Reading a Nanobody Interface, One Swap at a Time

How does a small protein hold a surface that is greasy in one place and acidic in the next? That is the problem posed by this site on glutamate 5-kinase from Bradyrhizobium. Leucines and isoleucines call for nonpolar partners, while nearby aspartates and glutamates carry negative charge and call for something polar or positive. The binder is a nanobody, which meets the target mainly through three loops, CDR1, CDR2 and CDR3. At each step, swaps are made on the incumbent, the best design so far, and the reader can guess what follows. The structures and outcomes here all come from computation; no experiment has checked any of them.

Target: MLAEDLQGDIAELLDDPDYGRKVVLRREVPGTYDETTGATAPATQLSNTTRGLLLGYRDSLVDGTLIKRGDRKCILRVKGMTMSPQETDLLDVFDKTGKVITDTYTVVSFKTGELGGVPYLYTLQVRK
Starting nanobody: QVQLVESGGGLVQPGGSLRLSCVASGFTPITLVANWFRQAPGKEREFVAGVIPVIDITYYADSVKGRFTVSRDDAKNTVYLQMNSLKPEDTGVYYCKRTFRGVRITLWGQGTQVTVSS

The two are predicted to dock like this:
């Protein structure tokens, strides 16, 4: 089974509105200092729109991880993403219409599922 | 043509256990996701538990965590819901919902009645 096949399975799942929600993963990228001018460029924003499934963590807390009340696990559609998640990334979660942000979370931690070094799954721990 | 049939419901005392089965028949592609829902009289259908086989994840509504377990037998094309420590609040018609790989056909079963009464 190739990583692309798993990416397709997860995309098929999360594209179903019964399971997935529109989400935007985003990161502020600090501007670069220019030694010639002595100035720092304005920050820019890196973002990917994708689909996510948010799940509760209660059973996972029994395993002794550092998970706070209200934390969510978010499974992301990897197909079509150009970002890999990082801690402190922001995750906007949209309503079913895809037009209104209902929640914005911070990424606390993440795991990457890979086959042959190719990602097919991101699992985020997210916190308000 | 694929059909889903739930079975295993019944009348049980509080604290009892039941095991529900959801069998898919006919030509069946690989299951992408399977969920259990339930509906009590006068209420909307609510999510109970589910599994995403490709990534081996099970997930549960808060009201059933620690008491219910989803499992599957792929050779029999069956998804199970093991319900332990049953409460009167678990009473309702339980439905299996499955989505199959590649065709993105989502199917519901006809439901099986679970009654938990003291």
């Amino acid at each position: 089974m190739l990583a692309e096949d798993l990416q397709g399975d997860i995309a098929e799942l999360l594209d179903d509105p019964d399971y997935g929600r529109k989400v935007v993963l985003r990161r502020e990228v600090p501007g670069t200092y220019d030694e010639t001018t002595g100035a720092t460029a304005p920050a820019t924003q890196l973002s990917n729109t994708t689909r996510g499934l948010l799940l509760g963590y209660r059973d996972s807390l029994v395993d002794g991880t550092l998970i706070k009340r209200g934390d969510r696990k978010c499974i992301l559609r990897v197909k079509g993403m150009t970002m890999s998640p990082q801690e402190t990334d922001l995750l906007d979660v949209f309503d079913k219409t895809g037009k209104v942000i209902t929640d914005t979370y911070t990424v606390v931690s993440f795991k990457t599922g890979e086959l042959g070094g190719v990602p097919y799954l991101y699992t985020l721990q997210v916190r308000k | 043509q694929v059909q889903l049939v739930e079975s295993g419901g019944g009348l049980v005392q509080p604290g009892g256990s039941l095991r529900l089965s959801c069998v898919a028949s006919g030509f069946t592609p690989i299951t992408l996701v399977a969920n259990w829902f339930r509906q009590a009289p006068g209420k909307e259908r609510e999510f109970v538990a589910g599994v995403i086989p490709v990534i081996d994840i099970t997930y549960y509504a808060d009201s059933v965590k620690g008491r219910f377990t989803v499992s599957r037998d792929d050779a029999k094309n069956t998804v199970y819901l093991q319900m332990n420590s049953l409460k009167p609040e678990d009473t309702g018609v339980y439905y299996c919902k499955r989505t199959f790989r590649g065709v993105r056909i989502t199917l519901w079963g006809q439901g099986t009645q679970v009654t938990v009464s003291s």

Numbering simply counts along each chain as shown, not by an antibody scheme. The starting design is the first incumbent.

1. The first step makes three swaps, I30E/V33S/G102R. In CDR1, I30 has no steady target contact, while V33 packs against the target's L13 and Y19. In CDR3, G102 makes a backbone hydrogen bond to the target's E12. Is the I30E/V33S/G102R variant likely to gain or lose affinity for the target?
Result: Likely neither; predicted affinity probably holds, and the incumbent stays. S33 keeps Y19 and adds a hydrogen bond to it, but loses L13. E30 and R102 have no steady contact. The new polar contact perhaps offsets the lost greasy one.

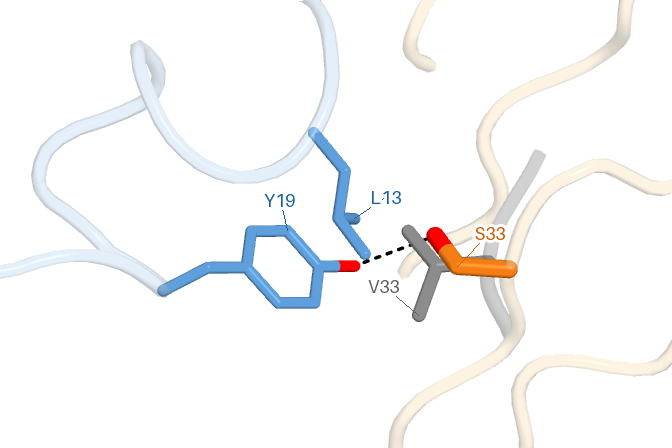
Close-up of V33S, with the old side chain gray, the new one orange and target residues L13 and Y19 blue. These views use one predicted model apiece and draw its polar contacts as dashes; the text counts only contacts that most of the models share.

2. This step changes G102 alone, to valine. The glycine's backbone hydrogen bond to E12 is again the contact at stake. How would you characterise the binding outcome of G102V?
Result: Impaired binding, by prediction; the incumbent stays. The model gives no trustworthy placement for V102. Losing the hydrogen bond is not a full explanation, since R102 lost it in step 1 without a drop. Possibly a greasy side chain suits acidic E12 poorly.

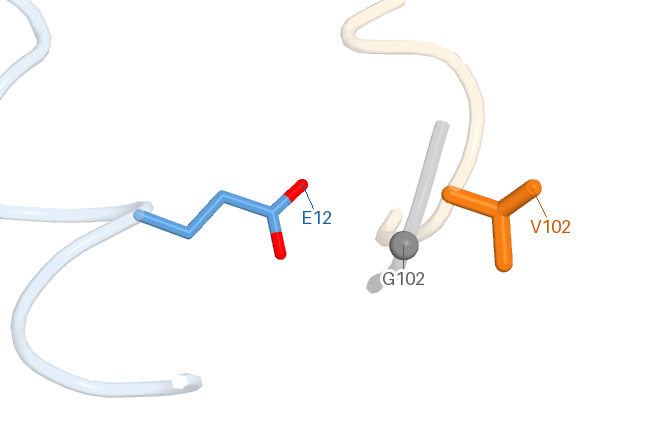
Close-up of G102V beside target residue E12.

3. Now L32Y/G102N. L32, in CDR1, packs against the target's D9 and E12, and G102 still offers its backbone bond to E12. With respect to the target, does the L32Y/G102N variant bind more tightly than the incumbent?
Result: No; predicted binding is far weaker, and the incumbent stays. Neither new residue is placed reliably, so the contacts do not explain the fall. Tyrosine is bulkier than leucine and may fit less well, but the swaps came together and the blame cannot be divided.

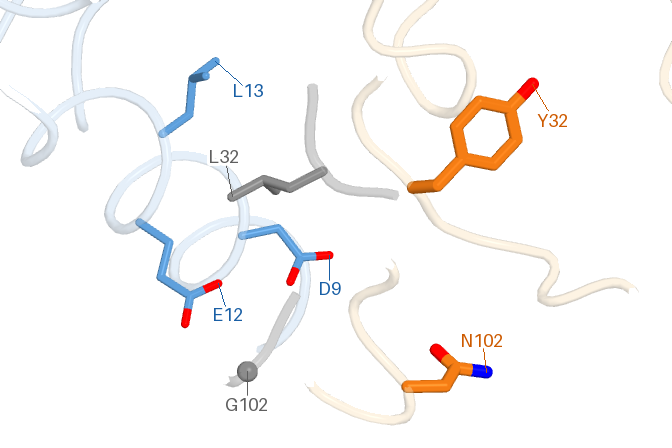
Close-up of L32Y/G102N with target residues D9, E12 and L13.

4. Three swaps arrive together, L32G/V33R/G102Q. They replace L32's packing on D9 and E12, V33's packing on L13 and Y19, and the glycine that bonds to E12. Does L32G/V33R/G102Q do anything to binding at all?
Result: Yes, it is predicted to weaken it, and the incumbent stays. The new side chains have no dependable positions. Glycine has no side chain with which to replace leucine's packing, which probably contributes, though no single swap is isolated.

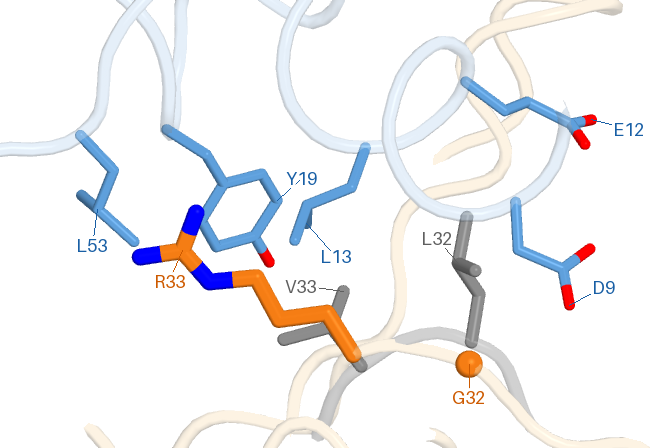
Close-up of L32G and V33R, laid onto the earlier design's pose, with target residues D9, E12, L13, Y19 and L53.

5. The next trio is V33K/I55S/R101L. V33 packs on L13 and Y19. I55, in CDR2, packs on the target's I75 and L121. R101, in CDR3, forms a salt bridge with D9. Is the V33K/I55S/R101L variant better, worse, or the same as the incumbent for binding the target?
Result: Much worse, by prediction; the incumbent stays. Again there is no reliable view of the new contacts. Leucine cannot pair its charge with D9 as arginine does, a likely part of the loss, but the three effects are tangled.

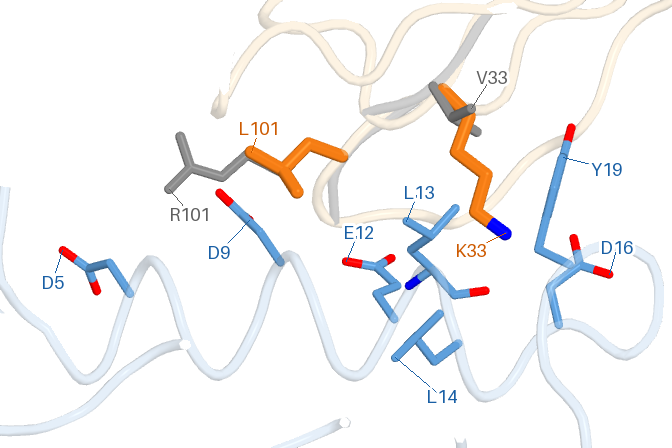
Close-up of V33K and R101L, laid onto the earlier design's pose, with target residues including D9, E12, L13 and Y19.

6. Two CDR2 residues change in V54I/I57V. V54 packs on the target's L6, and I57 on I75. Is the V54I/I57V variant likely to gain or lose affinity?
Result: Likely to lose affinity, the model predicts, so the incumbent stays. The new poses are too uncertain to read. Both swaps keep a greasy side chain and change only its size, so nothing here clearly explains the drop.

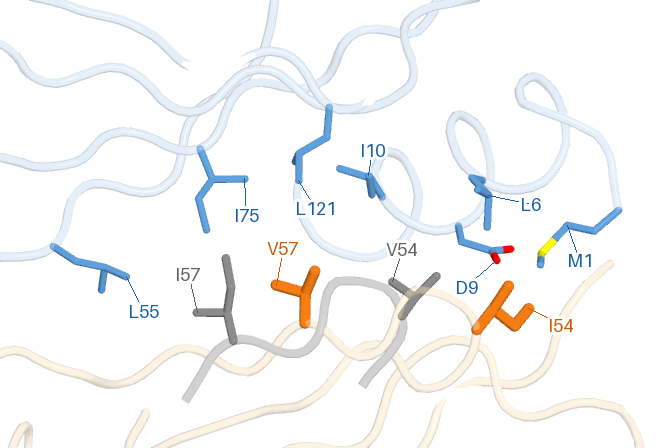
Close-up of V54I/I57V with target residues including L6, D9, I10 and I75.

7. R101 changes alone, to glycine, putting its salt bridge with D9 at stake. How would you characterise the binding outcome of R101G?
Result: Impaired binding, by prediction; the incumbent stays. The variant's own pose is unclear, but glycine has no side chain to offer D9, which probably accounts for the loss. Here the effect belongs to one swap.

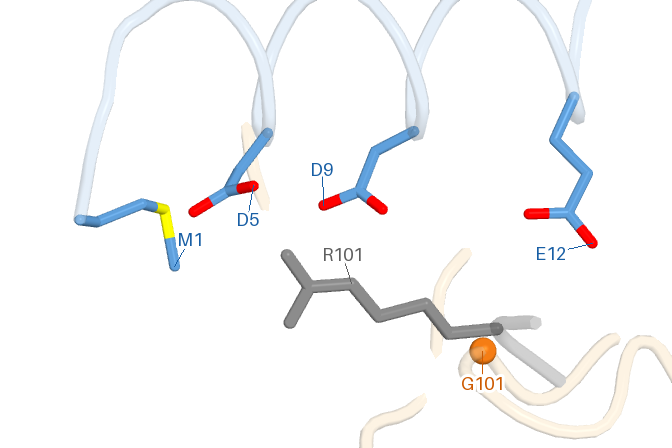
Close-up of R101G, laid onto the earlier design's pose, with target residues M1, D5, D9 and E12.

8. R101Y/R104H alters two CDR3 arginines. R101 pairs with D9, while R104 packs on E12. Does this variant bind more tightly than the incumbent?
Result: No; predicted binding is far weaker, and the incumbent stays. Neither new side chain is placed with confidence. Tyrosine lacks the positive charge that faced D9, a plausible cause, but R104H may share the blame.

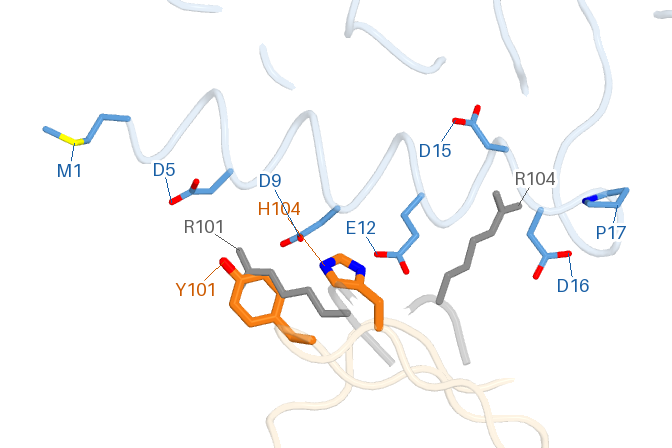
Close-up of R101Y/R104H with target residues including D9, E12, D15 and D16.

9. R104H returns with a different partner, as L32Y/R104H. L32 packs on D9 and E12, and R104 on E12. Does L32Y/R104H do anything to binding at all?
Result: Yes, it is expected to weaken it; the incumbent stays. The contacts cannot be read reliably. L32Y has now appeared in two losing pairs and so has R104H, which casts suspicion on both without isolating either.

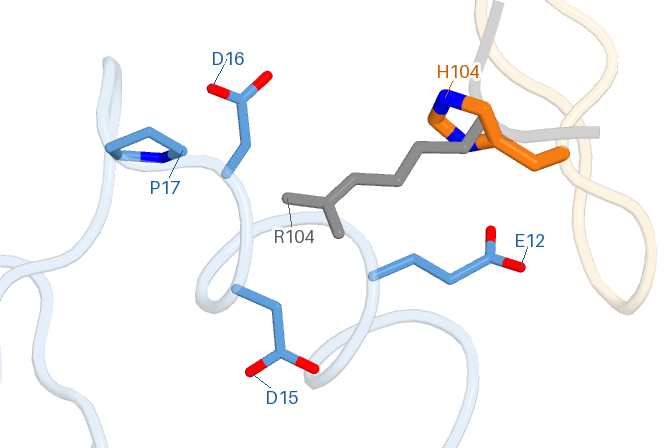
Close-up of R104H with target residues E12, D15, D16 and P17.

10. N35S is a single swap in CDR1. N35 packs against the target's Y19 and hydrogen-bonds to it. Is the N35S variant better, worse, or the same as the incumbent?
Result: Better, by prediction, and it becomes the incumbent. S35 keeps both contacts with Y19, as a small polar residue can. Elsewhere K97 gains packing on D18, while I57 loses I75. These changes are too modest to explain the gain firmly.

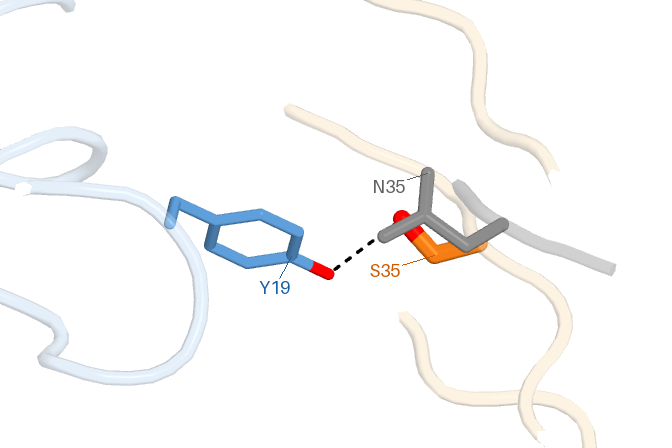
Close-up of N35S with target residue Y19.

11. I55H/Y59F changes two CDR2 residues. In the new incumbent, I55 packs on I10 and L121, and Y59 on L53 and L55. Is this variant likely to gain or lose affinity?
Result: Likely neither; predicted affinity probably holds, and the incumbent stays. H55 keeps I10 but loses L121. F59 keeps both leucines and adds Y19, presumably because it is still aromatic. The two effects may offset each other.

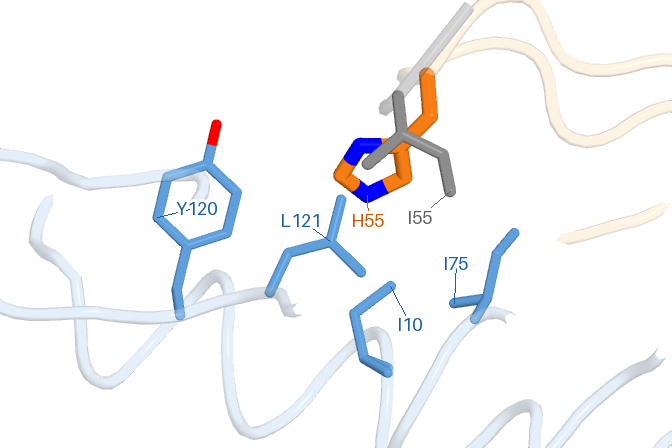
Close-up of I55H with target residues I10, I75, Y120 and L121.

12. L32I/R101Q pairs a CDR1 swap with a CDR3 one. L32 packs on D9 and E12, and R101 holds its salt bridge with D9. How would you characterise the binding outcome of L32I/R101Q?
Result: Unchanged binding, by prediction; the incumbent stays. I32 keeps the same partners. Q101 replaces the salt bridge with a hydrogen bond to D9 and packs there too, so a polar side chain that still engages D9 may be enough.

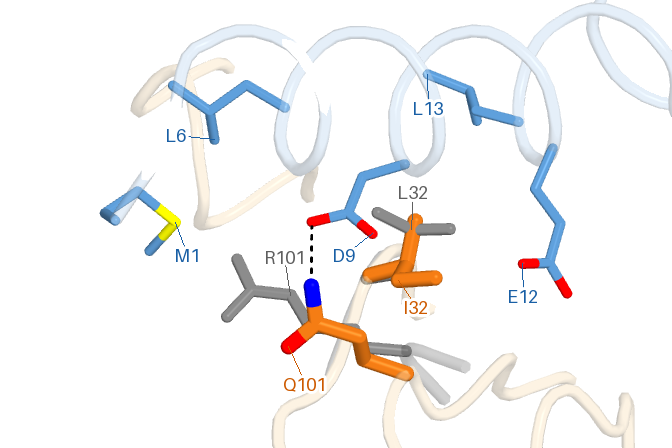
Close-up of L32I/R101Q with target residues including D9, E12 and L13.

13. Next comes I55V/Y59R/T99L. I55 packs on I10 and L121, Y59 on L53 and L55, and T99, in CDR3, only grazes E12 and D16. Does this variant bind more tightly than the incumbent?
Result: No; predicted binding is weaker, and the incumbent stays. V55 trades I10 for I75, R59 keeps L55 but loses L53, and L99 packs on E12. S35 also loses its packing on Y19. A charged arginine probably suits the leucines less well than an aromatic ring, though the trio hides each share.

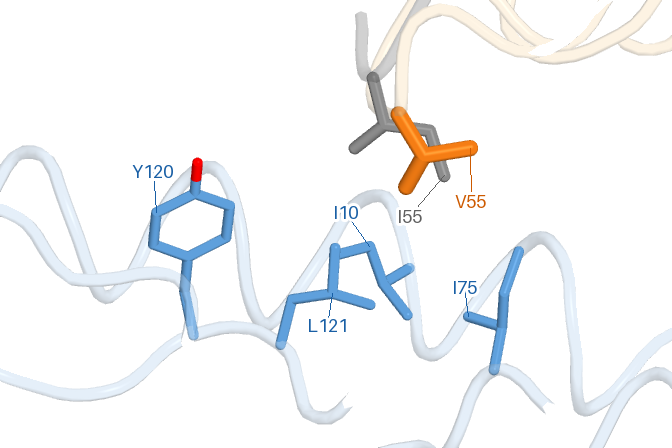
Close-up of I55V with target residues I10, I75, Y120 and L121.

14. R101P/I105A revisits the salt bridge to D9. I105, also in CDR3, has no steady target contact. Does R101P/I105A do anything to binding at all?
Result: Yes, it is predicted to weaken it; the incumbent stays. P101 makes only slight contact with D9 and E12, and A105 still has no steady contact. Losing the charge pairing with D9 is the likelier cause, though I105A is not ruled out.

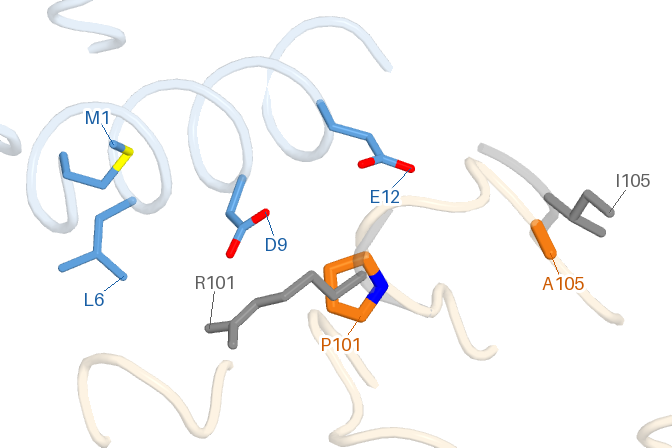
Close-up of R101P/I105A with target residues M1, L6, D9 and E12.

15. V54I/T99K changes two residues at the edge of the contact. V54 lightly touches L6 and D9, and T99 lightly touches E12 and D16. Is the V54I/T99K variant better, worse, or the same as the incumbent?
Result: Better, by prediction, and it becomes the incumbent. K99 forms a salt bridge with D16 and packs on E12, L13, D16 and Y19, while I54 packs on D9. S35 loses its contacts with Y19. Lysine's positive charge suits this acidic patch and probably helps, but the pair was not separated.

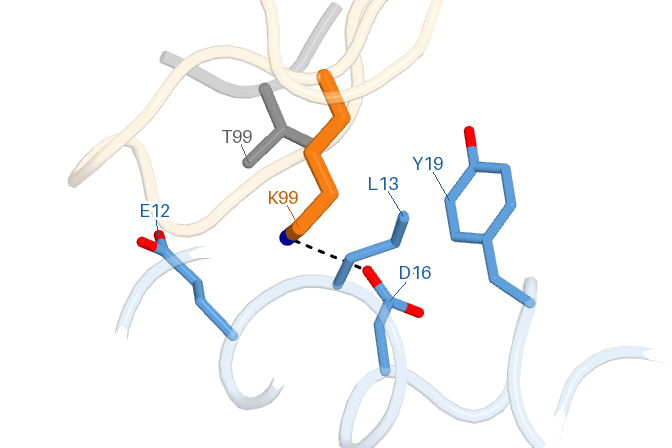
Close-up of T99K with target residues E12, L13, D16 and Y19.

16. I30S/Y59W/I105L touches all three loops' neighborhoods. I30 and I105 have no steady target contact, and Y59 now packs on L55. Is this variant likely to gain or lose affinity?
Result: Likely to gain affinity, the model predicts, and it becomes the incumbent. W59 packs on Y19, L53 and L55; L105 just grazes E12; S30 stays without steady contact. S35 regains Y19. Tryptophan's larger aromatic surface probably helps, but credit stays with the trio.

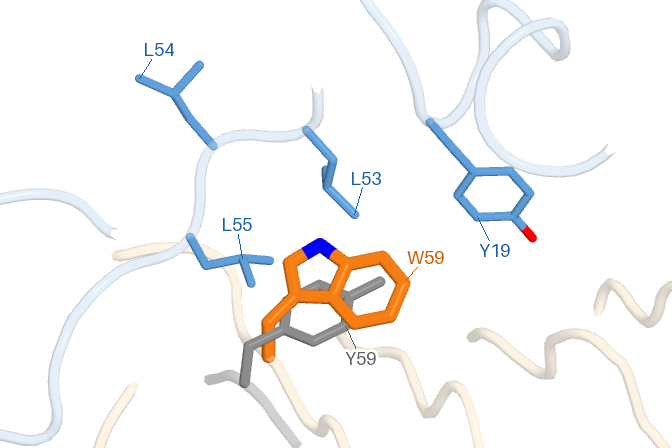
Close-up of Y59W with target residues Y19, L53, L54 and L55.

17. I55L changes one CDR2 residue, which packs on I10 and L121. How would you characterise the binding outcome of I55L?
Result: Unchanged binding, by prediction; the incumbent stays. L55 packs on the same two residues, as expected from a greasy side chain of similar size.

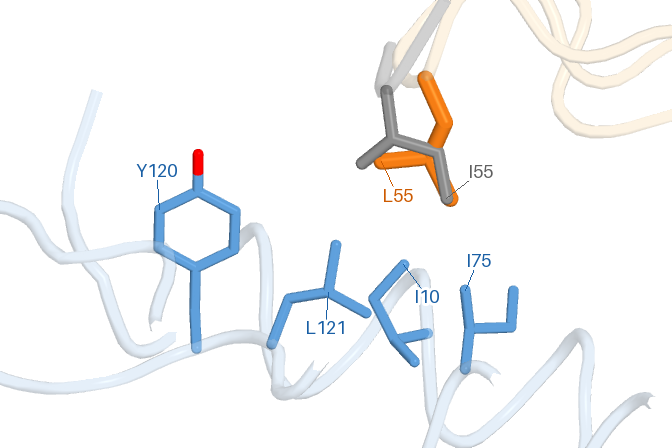
Close-up of I55L with target residues I10, I75, Y120 and L121.

The overall best is therefore the design from step 16, carrying N35S, V54I, T99K, I30S, Y59W and I105L. It is predicted to bind far better than the start.

Final design: QVQLVESGGGLVQPGGSLRLSCVASGFTPSTLVASWFRQAPGKEREFVAGVIPIIDITWYADSVKGRFTVSRDDAKNTVYLQMNSLKPEDTGVYYCKRKFRGVRLTLWGQGTQVTVSS

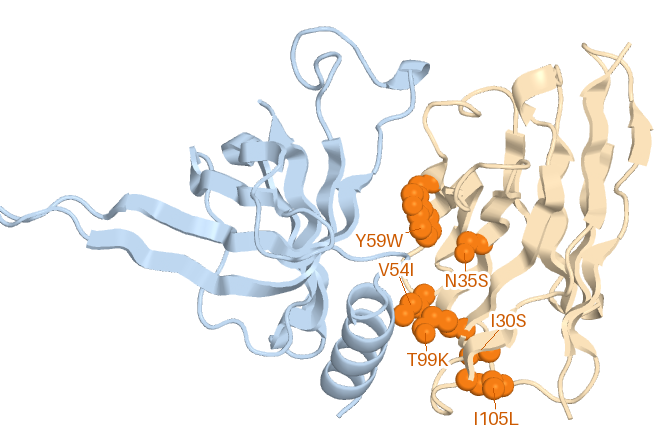
The whole final complex, with the target pale blue, the binder pale orange and the side chains that differ from the start shown as orange spheres.

What does this target want from a binder? The predictions favor matching each patch in kind. Opposite D9, position 101 needs a polar side chain that can engage the acid: arginine serves, glutamine held up in a pair, and glycine alone was costly. Leucine, tyrosine and proline also fell, though in company. Near D16, lysine at 99 looks favorable, while K97 pairs with D16 and D18 in the final model and was never varied.

The greasy side needs nonpolar surface. At 59, facing L53 and L55, aromatic residues look best, with tryptophan in the winning trio and arginine in a losing one. At 55, isoleucine and leucine are interchangeable by prediction; histidine was tolerated in a pair, and serine appeared in a large loss. At 32, leucine or isoleucine seems safer than tyrosine or glycine. At 35, small, polar serine is favored beside Y19.

Some lessons stay open. At 33, serine was tolerated in a trio, while lysine and arginine appeared only in losing sets. At 102, glycine is the safer choice over valine, though arginine passed in company. V54I lost beside I57V and won beside T99K, a reminder that a swap's predicted value depends on its partners.